The target was an Hpt domain protein from Oceanospirillales.

Target sequence: MLNLESLHEMVGNDPDMVKELLGQFIETTQDDMRNLQDAIAAGNTRDVAGLAHRIKGSCFVVGASQLAEFADLLERDGREDNASRFDDLSSKIAAEFQQVLNAIDKLR

Starting antibody Fv, numbered sequentially along each chain: VH: EVQLVQSGAEVKKPGASVKVSCKASGYTFTDQLIYWVRQAPGQGLEWIGEIDPEDGETNFNEKFKSRATLTVDTSTSTAYLELSSLRSEDTAVYYCARGWSLAYWGQGTLVTVSS VL: DIQMTQSPSSLSASVGDRVTITCKASQNIRIFLAWFQQKPGKAPKGLIYSASYQYSGVPSRFSGSGSGTDFTLTISSLQPEDFATYYCQQGDSSPITFGQGTKVEIK

This is the structural model for those sequences.
Amino acid sequence: MLNLESLHEMVGNDPDMVKELLGQFIETTQDDMRNLQDAIAAGNTRDVAGLAHRIKGSCFVVGASQLAEFADLLERDGREDNASRFDDLSSKIAAEFQQVLNAIDKLR
Amino acid sequence: EVQLVQSGAEVKKPGASVKVSCKASGYTFTDQLIYWVRQAPGQGLEWIGEIDPEDGETNFNEKFKSRATLTVDTSTSTAYLELSSLRSEDTAVYYCARGWSLAYWGQGTLVTVSS
Amino acid sequence: DIQMTQSPSSLSASVGDRVTITCKASQNIRIFLAWFQQKPGKAPKGLIYSASYQYSGVPSRFSGSGSGTDFTLTISSLQPEDFATYYCQQGDSSPITFGQGTKVEIK
């Protein structure tokens, strides 16, 4: 789910600026999610927390609140060295990211 | 399981119209764009247009804009392409596809236009 | 409209070969390039999105690279089931456009 209100507060209603920021969000978040999968597979809870923190920060820029919530939970679990929900939360992050991509698709 | 199931093959004469259906299941129909793409025999893929099922907003390839109509019926989760004033060069397989990067495709509908 | 040009138009290769297909956009499309595989009589199937990211279930031998205007699909070790036509597609700007296709045949 995507709320453009935050994005418009940052950059106004310029369609080219909005398109640029959404493209940057996609690029960085896809890369962070790929690295997140690697960190989970390696059992590296510190890297999981750091990558989840990066994803959360990107979500605030574009107003992806639900994705930010899942990233926040994963970050907290990673900082607590608690891998018990990593598979569940990473699946929720992936599913929510796909919904965000579909919402961005409609803005083209 | 996400599925896009299209209506069956059609044979039409030049000047007629055709209406192809694409029934979606396995996801929330209004959440994703529906794209329409065709492929003439032995040729590549050609985008016709797209529709947002949430509000009915469309965008078309200029080549088709005057002859193509895209609609949806949200109560049946079905998208429709109607192509009018058919010519022999409109003979093709017509596909619906959905979502970002056209992740899922229907099985295709062969439309043959012959005199 | 953004023109997408694939090279080569066709190629023949043996099972086990490394196959490389290129796609050039007429203007900057950032990373928003997808690759599709189509077998005769079948609908296209997604292989790669966002230039380098595999769709779920796609064999690891398929990889993509590039950004801007120049993109590459690589099949690291060709298998008999990879016999198909491959298309690139830009999703950066409306209208979306496809490359003309590259037919991969077994020698």

All structures and binding effects described here were computed, and none was measured.

## Trial 1

Light-chain I31R + F32W + G91Y was predicted to impair binding severely. In the starting design, I31 lay against target E27, F32 covered target G23 and I26, and the G91 backbone hydrogen-bonded to target R108. The variant could not be placed reliably. All three replacements were larger, so crowding was plausible, but no single mutation could be blamed.

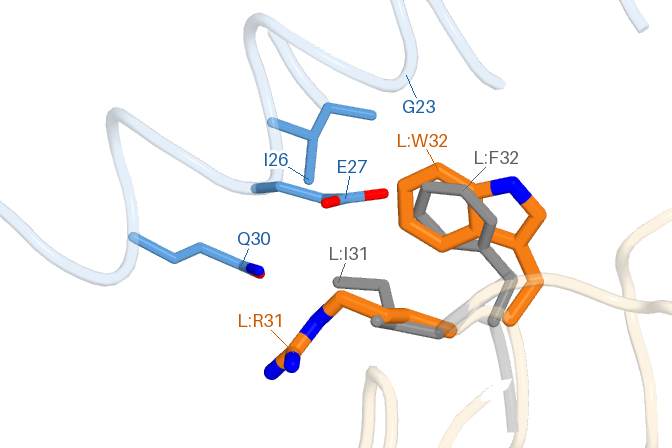
Light-chain F32W and I31R overlaid on the earlier pose near target G23, I26 and E27, with old side chains gray, new ones orange and target residues blue. The close-ups each come from a single predicted structure, whose polar contacts are dashed; the text counts only contacts that most of the models share.

## Trial 2

Heavy-chain Y35L + G99S with light-chain Y53N + G91R was also predicted to impair binding sharply. Y35 had hydrogen-bonded to target D105 and R108, which a leucine side chain cannot do. Y53 had rested on target Q30 and R34 and hydrogen-bonded to the target D31 backbone. Without a dependable pose, the new contacts remained unknown.

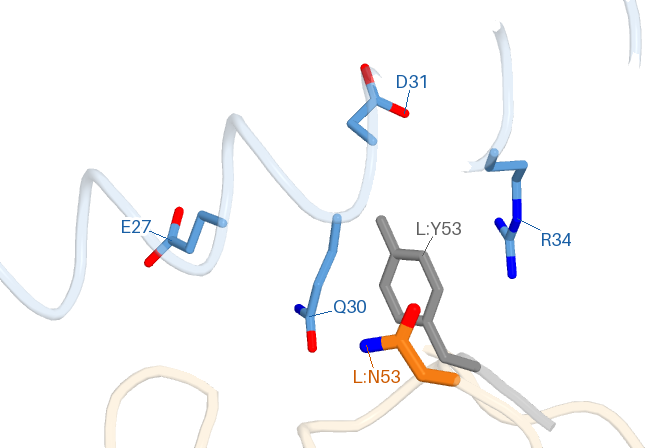
Light-chain Y53N overlaid on the earlier pose near target Q30, D31 and R34.

## Trial 3

Light-chain Y53Q left predicted binding essentially unchanged and was not kept. Glutamine retained the contact with target Q30 but gave up those with R34 and D31. Elsewhere, light-chain Y49 gained a hydrogen bond to target Q98 and heavy-chain W100 reached target R108, while light-chain R30 lost touch with target K19. The ring at position 53 therefore appeared dispensable.

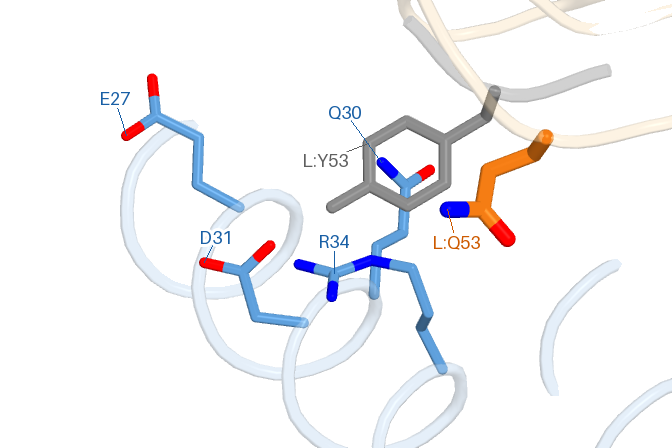
Light-chain Y53Q beside target Q30, D31 and R34.

## Trial 4

On its own, light-chain S52P was predicted to impair binding greatly. The S52 backbone had hydrogen-bonded to target R34, and the variant had no trustworthy pose. Proline lacks an amide hydrogen and restricts backbone angles, so it may have distorted CDR-L2, the loop facing target Q30 and R34.

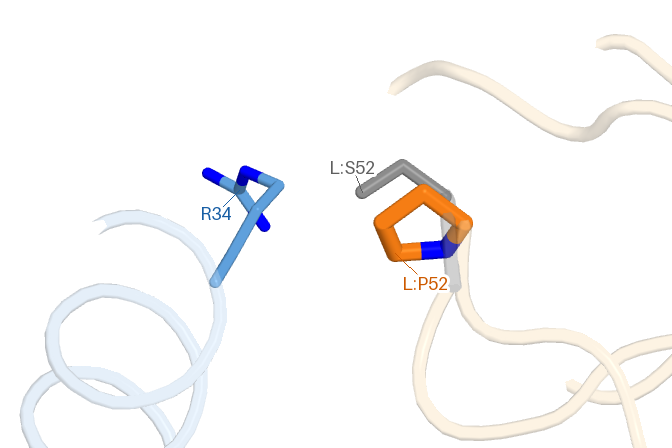
Light-chain S52P beside target R34.

## Trial 5

Heavy-chain Y35T with light-chain I31Y + Y53F + D92G was predicted to impair binding badly. Threonine was probably too short to replace the hydrogen bonds of Y35, phenylalanine lacked the hydroxyl of Y53, and glycine removed the carboxylate that paired D92 with target K19. The complex was too uncertain to show which loss mattered.

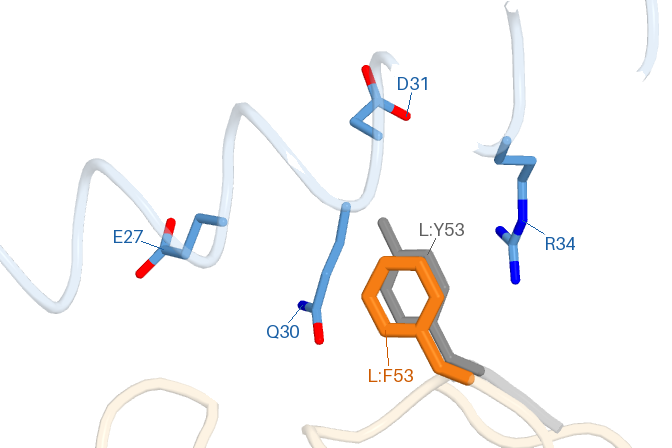
Light-chain Y53F overlaid on the earlier pose near target Q30, D31 and R34.

## Trial 6

With heavy-chain Y35L and light-chain I31E + Y53M + S93N, predicted binding was strongly impaired. No clear pose emerged. Leucine again removed the Y35 hydroxyl, and S93N altered a hydrogen-bond partner of target K19. I31E put an acid where isoleucine had touched target E27, possibly adding charge repulsion.

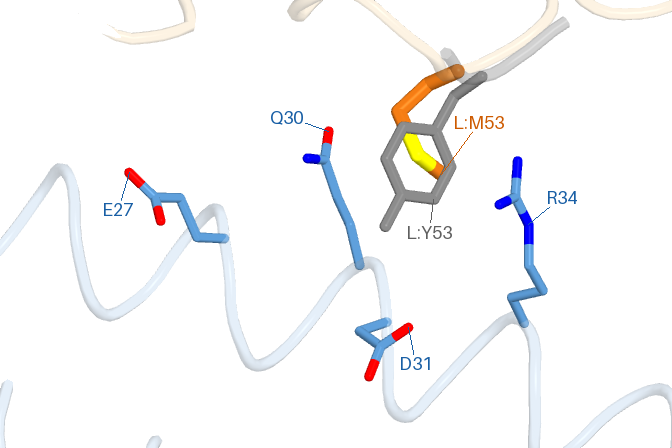
Light-chain Y53M overlaid on the earlier pose near target Q30, D31 and R34.

## Trial 7

Heavy-chain Y35H with light-chain F32N + S52D + S93W was predicted to impair binding markedly. The variant's position on the target was unresolved. Asparagine offered a small polar group where F32 had covered target G23 and I26, likely a poor match for that nonpolar patch. Histidine can hydrogen-bond, but with less reach than Y35.

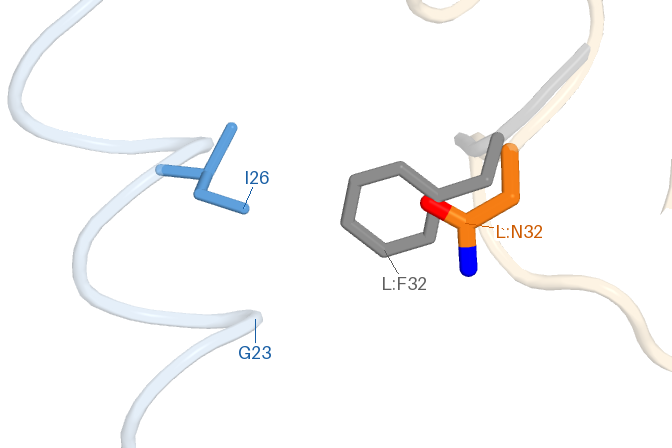
Light-chain F32N overlaid on the earlier pose near target G23 and I26.

## Trial 8

Heavy-chain L33F with light-chain F32V + I96P brought a large predicted impairment of binding. L33 had nestled against target D105 and K106, while I96 only grazed target R108. No reliable complex was obtained. Added bulk at 33, lost ring surface at 32 and a proline in CDR-L3 were all possible causes.

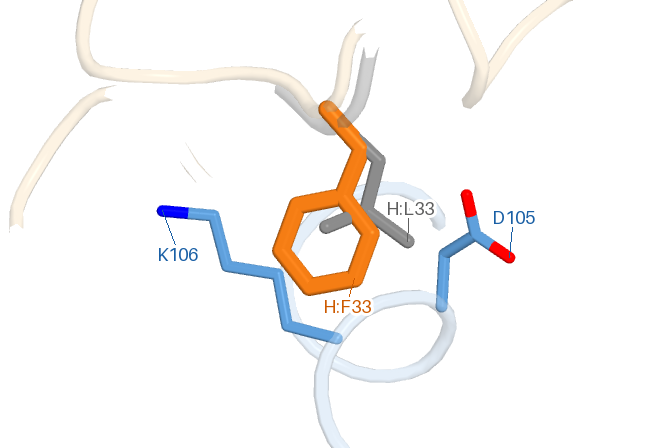
Heavy-chain L33F overlaid on the earlier pose near target D105 and K106.

## Trial 9

Heavy-chain Q32S was predicted to improve binding and gave the new working design. Glutamine had simply leaned on target N102, whereas serine hydrogen-bonded to it. Because this mutation came alone, the gain could be assigned to it. A short polar side chain probably fitted beside the asparagine better than a long, flexible one.

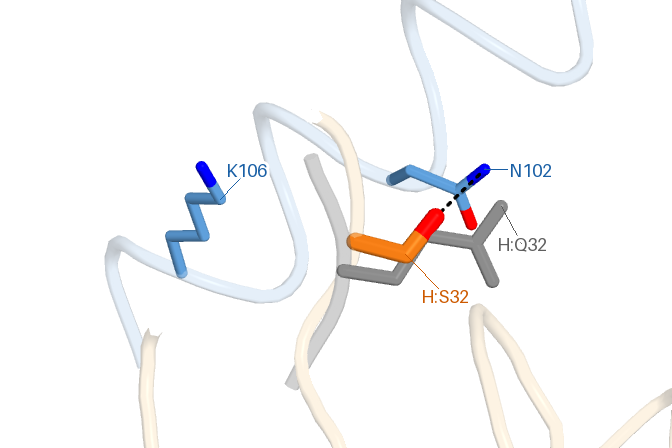
Heavy-chain Q32S beside target N102 and K106.

## Trial 10

Heavy-chain L33I + W100Y with light-chain Y49N was predicted to improve binding further, and all three were carried forward. Y100 preserved the tryptophan's contacts with target I26, L101 and D105 and its backbone hydrogen bond to N102, so a smaller aromatic apparently sufficed. I33 touched target K106 but no longer D105. Framework residue N49 hydrogen-bonded to target Q30, which the tyrosine had only brushed.

Salt bridges also appeared from heavy-chain E50 to target R108 and from light-chain R30 to target D16. The bond between light-chain S52 and target R34 disappeared, suggesting that proline's harm in trial 4 went beyond losing it.

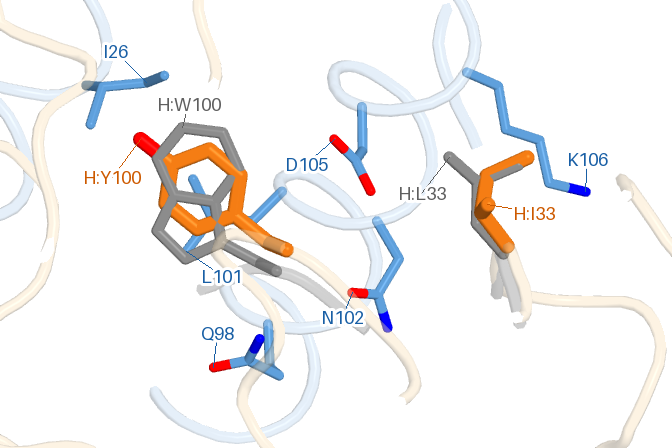
Heavy-chain W100Y and L33I among target I26, L101, N102, D105 and K106.

## Trial 11

Heavy-chain R98Y with light-chain R30W + G91H + D92S was predicted to improve binding and became the working design. R30 had formed salt bridges with target D16 and E20, but sat close to the like-charged K19. Tryptophan spread over all three, perhaps suiting this mixed-charge patch by offering broad contact without repulsion.

H91 hydrogen-bonded to target D105, replacing the glycine's backbone bond to R108. S92 kept the backbone bond to target K19 and added another hydrogen bond, while Y98 made no lasting contact. Heavy-chain S101 and light-chain S94 gained hydrogen bonds to target D105 and R108, respectively, although heavy-chain Y35 lost its bond to R108. The benefit could not be divided among the mutations.

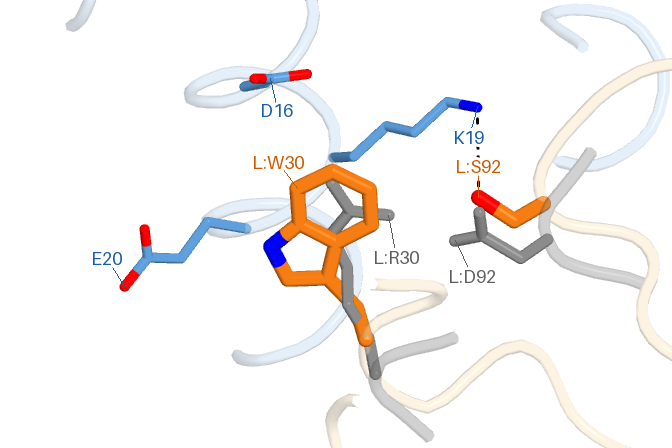
Light-chain R30W and D92S beside target D16, K19 and E20.

## Trial 12

Heavy-chain G99Q + Y100K with light-chain S94W was predicted to impair binding severely. Q99 pressed against target N102 and D105, which glycine had hardly reached. K100 touched target Q98 and N102 but lost the tyrosine's contacts with L101 and D105 and its backbone bond. W94 lay against target R108 without serine's hydrogen bond. Heavy-chain D31 and Y35 also lost their bonds to target Q99 and D105, suggesting a disturbance beyond the mutated sites.

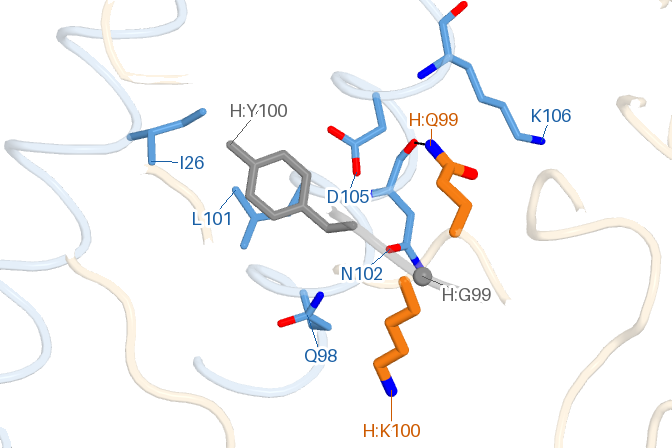
Heavy-chain Y100K and G99Q near target Q98, L101, N102 and D105.

## Trial 13

Predicted binding was greatly impaired by light-chain W30K + H91Q + S94Y. Lysine touched only target E20, giving up the tryptophan's coverage of D16 and K19. Q91 still hydrogen-bonded to target D105, but Y94, like W94, traded a hydrogen bond to target R108 for simple contact. Light-chain F32 also lost target I26. Reduced coverage and fewer hydrogen bonds may both have contributed.

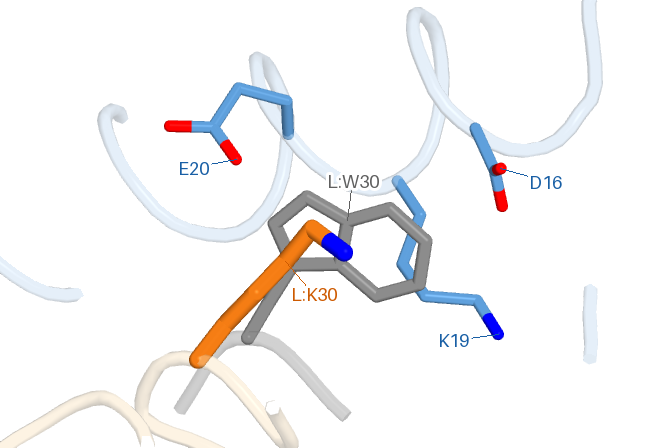
Light-chain W30K beside target D16, K19 and E20.

## Trial 14

Heavy-chain T30K + I33L with light-chain H91R + I96N was predicted to impair binding. Both heavy-chain positions kept their contacts with target K106. R91 formed a salt bridge with target D105 but brought positive charge close to R108, which may have offset the attraction. N96 hydrogen-bonded to target R108, while light-chain S94 lost its own bond there and F32 again lost target I26.

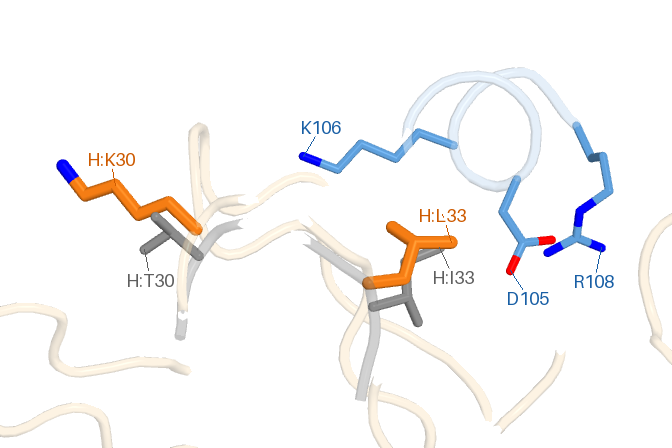
Heavy-chain I33L and T30K near target D105, K106 and R108.

## Trial 15

Heavy-chain D31N + I33L + D52Y was predicted to improve binding and was adopted as the working design. N31 kept the aspartate's hydrogen bond to target Q99 and added a backbone bond to N102. Restoring leucine at 33 recovered contact with target D105.

Y52 lay against target K106 without the aspartate's salt bridge. Heavy-chain E54 lost its bridge too, but D55 and E57 took over. The lysine thus had an aromatic neighbour as well as acidic partners, a plausible source of the gain. Light-chain S50 also gained a hydrogen bond to target Q30.

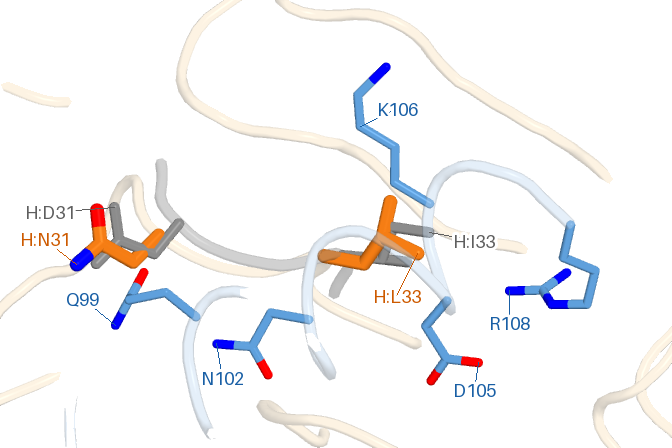
Heavy-chain D31N and I33L near target Q99, N102, D105 and K106.

## Trial 16

Heavy-chain S32K + G99K with light-chain N49L was predicted to impair binding drastically. S32 had been resting against target N102, while G99 only skimmed target N102 and D105, and N49 by then scarcely met target Q30. The variant could not be positioned with confidence. Long lysines may not have fitted where such small residues had faced the helix.

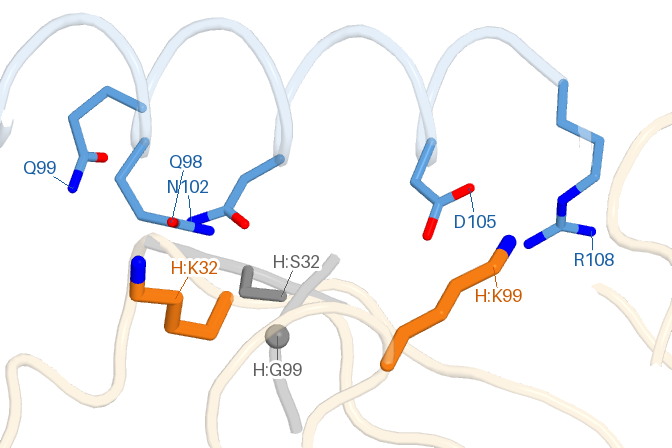
Heavy-chain S32K and G99K overlaid on the earlier pose near target N102 and D105.

## Trial 17

For heavy-chain N59S with light-chain F32I + S92G, the prediction was strongly impaired binding. Position 59 made no persistent contact before or after, and G92 kept the backbone bond to target K19. The clearest change was at 32, where phenylalanine had touched target K19, L22 and I26 and isoleucine held none of them. Heavy-chain S101 also lost its bond to target D105. Loss of the ring was a likely contributor, though it was never tested alone.

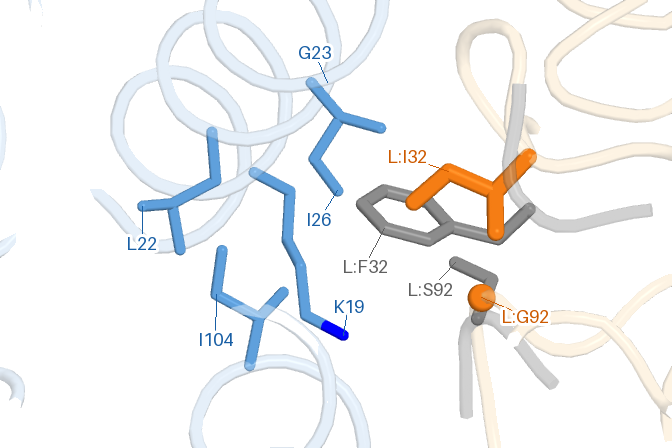
Light-chain F32I and S92G near target K19, L22 and I26.

## The final design and the target's preferences

The best design was that of trial 15, predicted to bind far better than the start, with a confidently modelled interface. It carried heavy-chain D31N + Q32S + D52Y + R98Y + W100Y and light-chain R30W + Y49N + G91H + D92S.

Final sequence: VH: EVQLVQSGAEVKKPGASVKVSCKASGYTFTNSLIYWVRQAPGQGLEWIGEIYPEDGETNFNEKFKSRATLTVDTSTSTAYLELSSLRSEDTAVYYCAYGYSLAYWGQGTLVTVSS VL: DIQMTQSPSSLSASVGDRVTITCKASQNIWIFLAWFQQKPGKAPKGLINSASYQYSGVPSRFSGSGSGTDFTLTISSLQPEDFATYYCQQHSSSPITFGQGTKVEIK

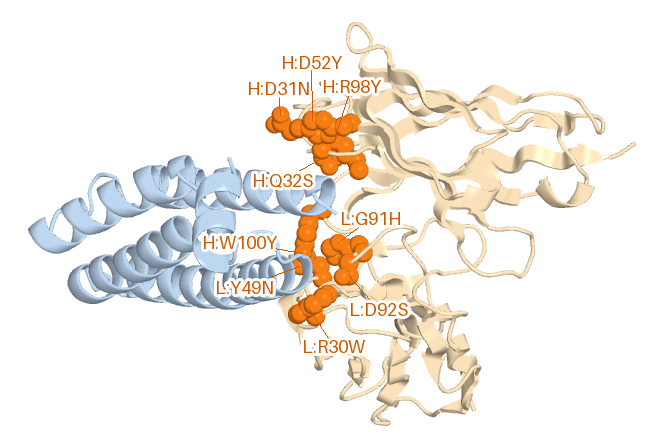
The final complex, with the target pale blue, the binder pale orange and side chains that differ from the start as orange spheres.

Along the target helix from D16 to R34, the predictions favored broad light-chain side chains: tryptophan at 30 over target D16, K19 and E20, and phenylalanine at 32 against target L22 and I26. Light-chain 53 accepted either tyrosine or glutamine.

Along the helix from Q99 to K106 and at the adjoining R108, they favored hydrogen bonds framed by rings and acids. Heavy-chain N31 and a small S32 met target Q99 and N102, and an aromatic at heavy-chain 100 covered target L101. Heavy-chain Y35 and light-chain H91 bonded to target D105. Heavy-chain Y52, D55 and E57 surrounded target K106, while heavy-chain E50 and light-chain S94 held target R108.

The predictions argued most directly against proline at light-chain 52. Replacing heavy-chain Y35, G99 or light-chain F32, or putting large aromatics at light-chain 94, always accompanied impaired predicted binding, as did arginine at light-chain 91. Those changes were only tried in combinations, so they remained cautions rather than rules.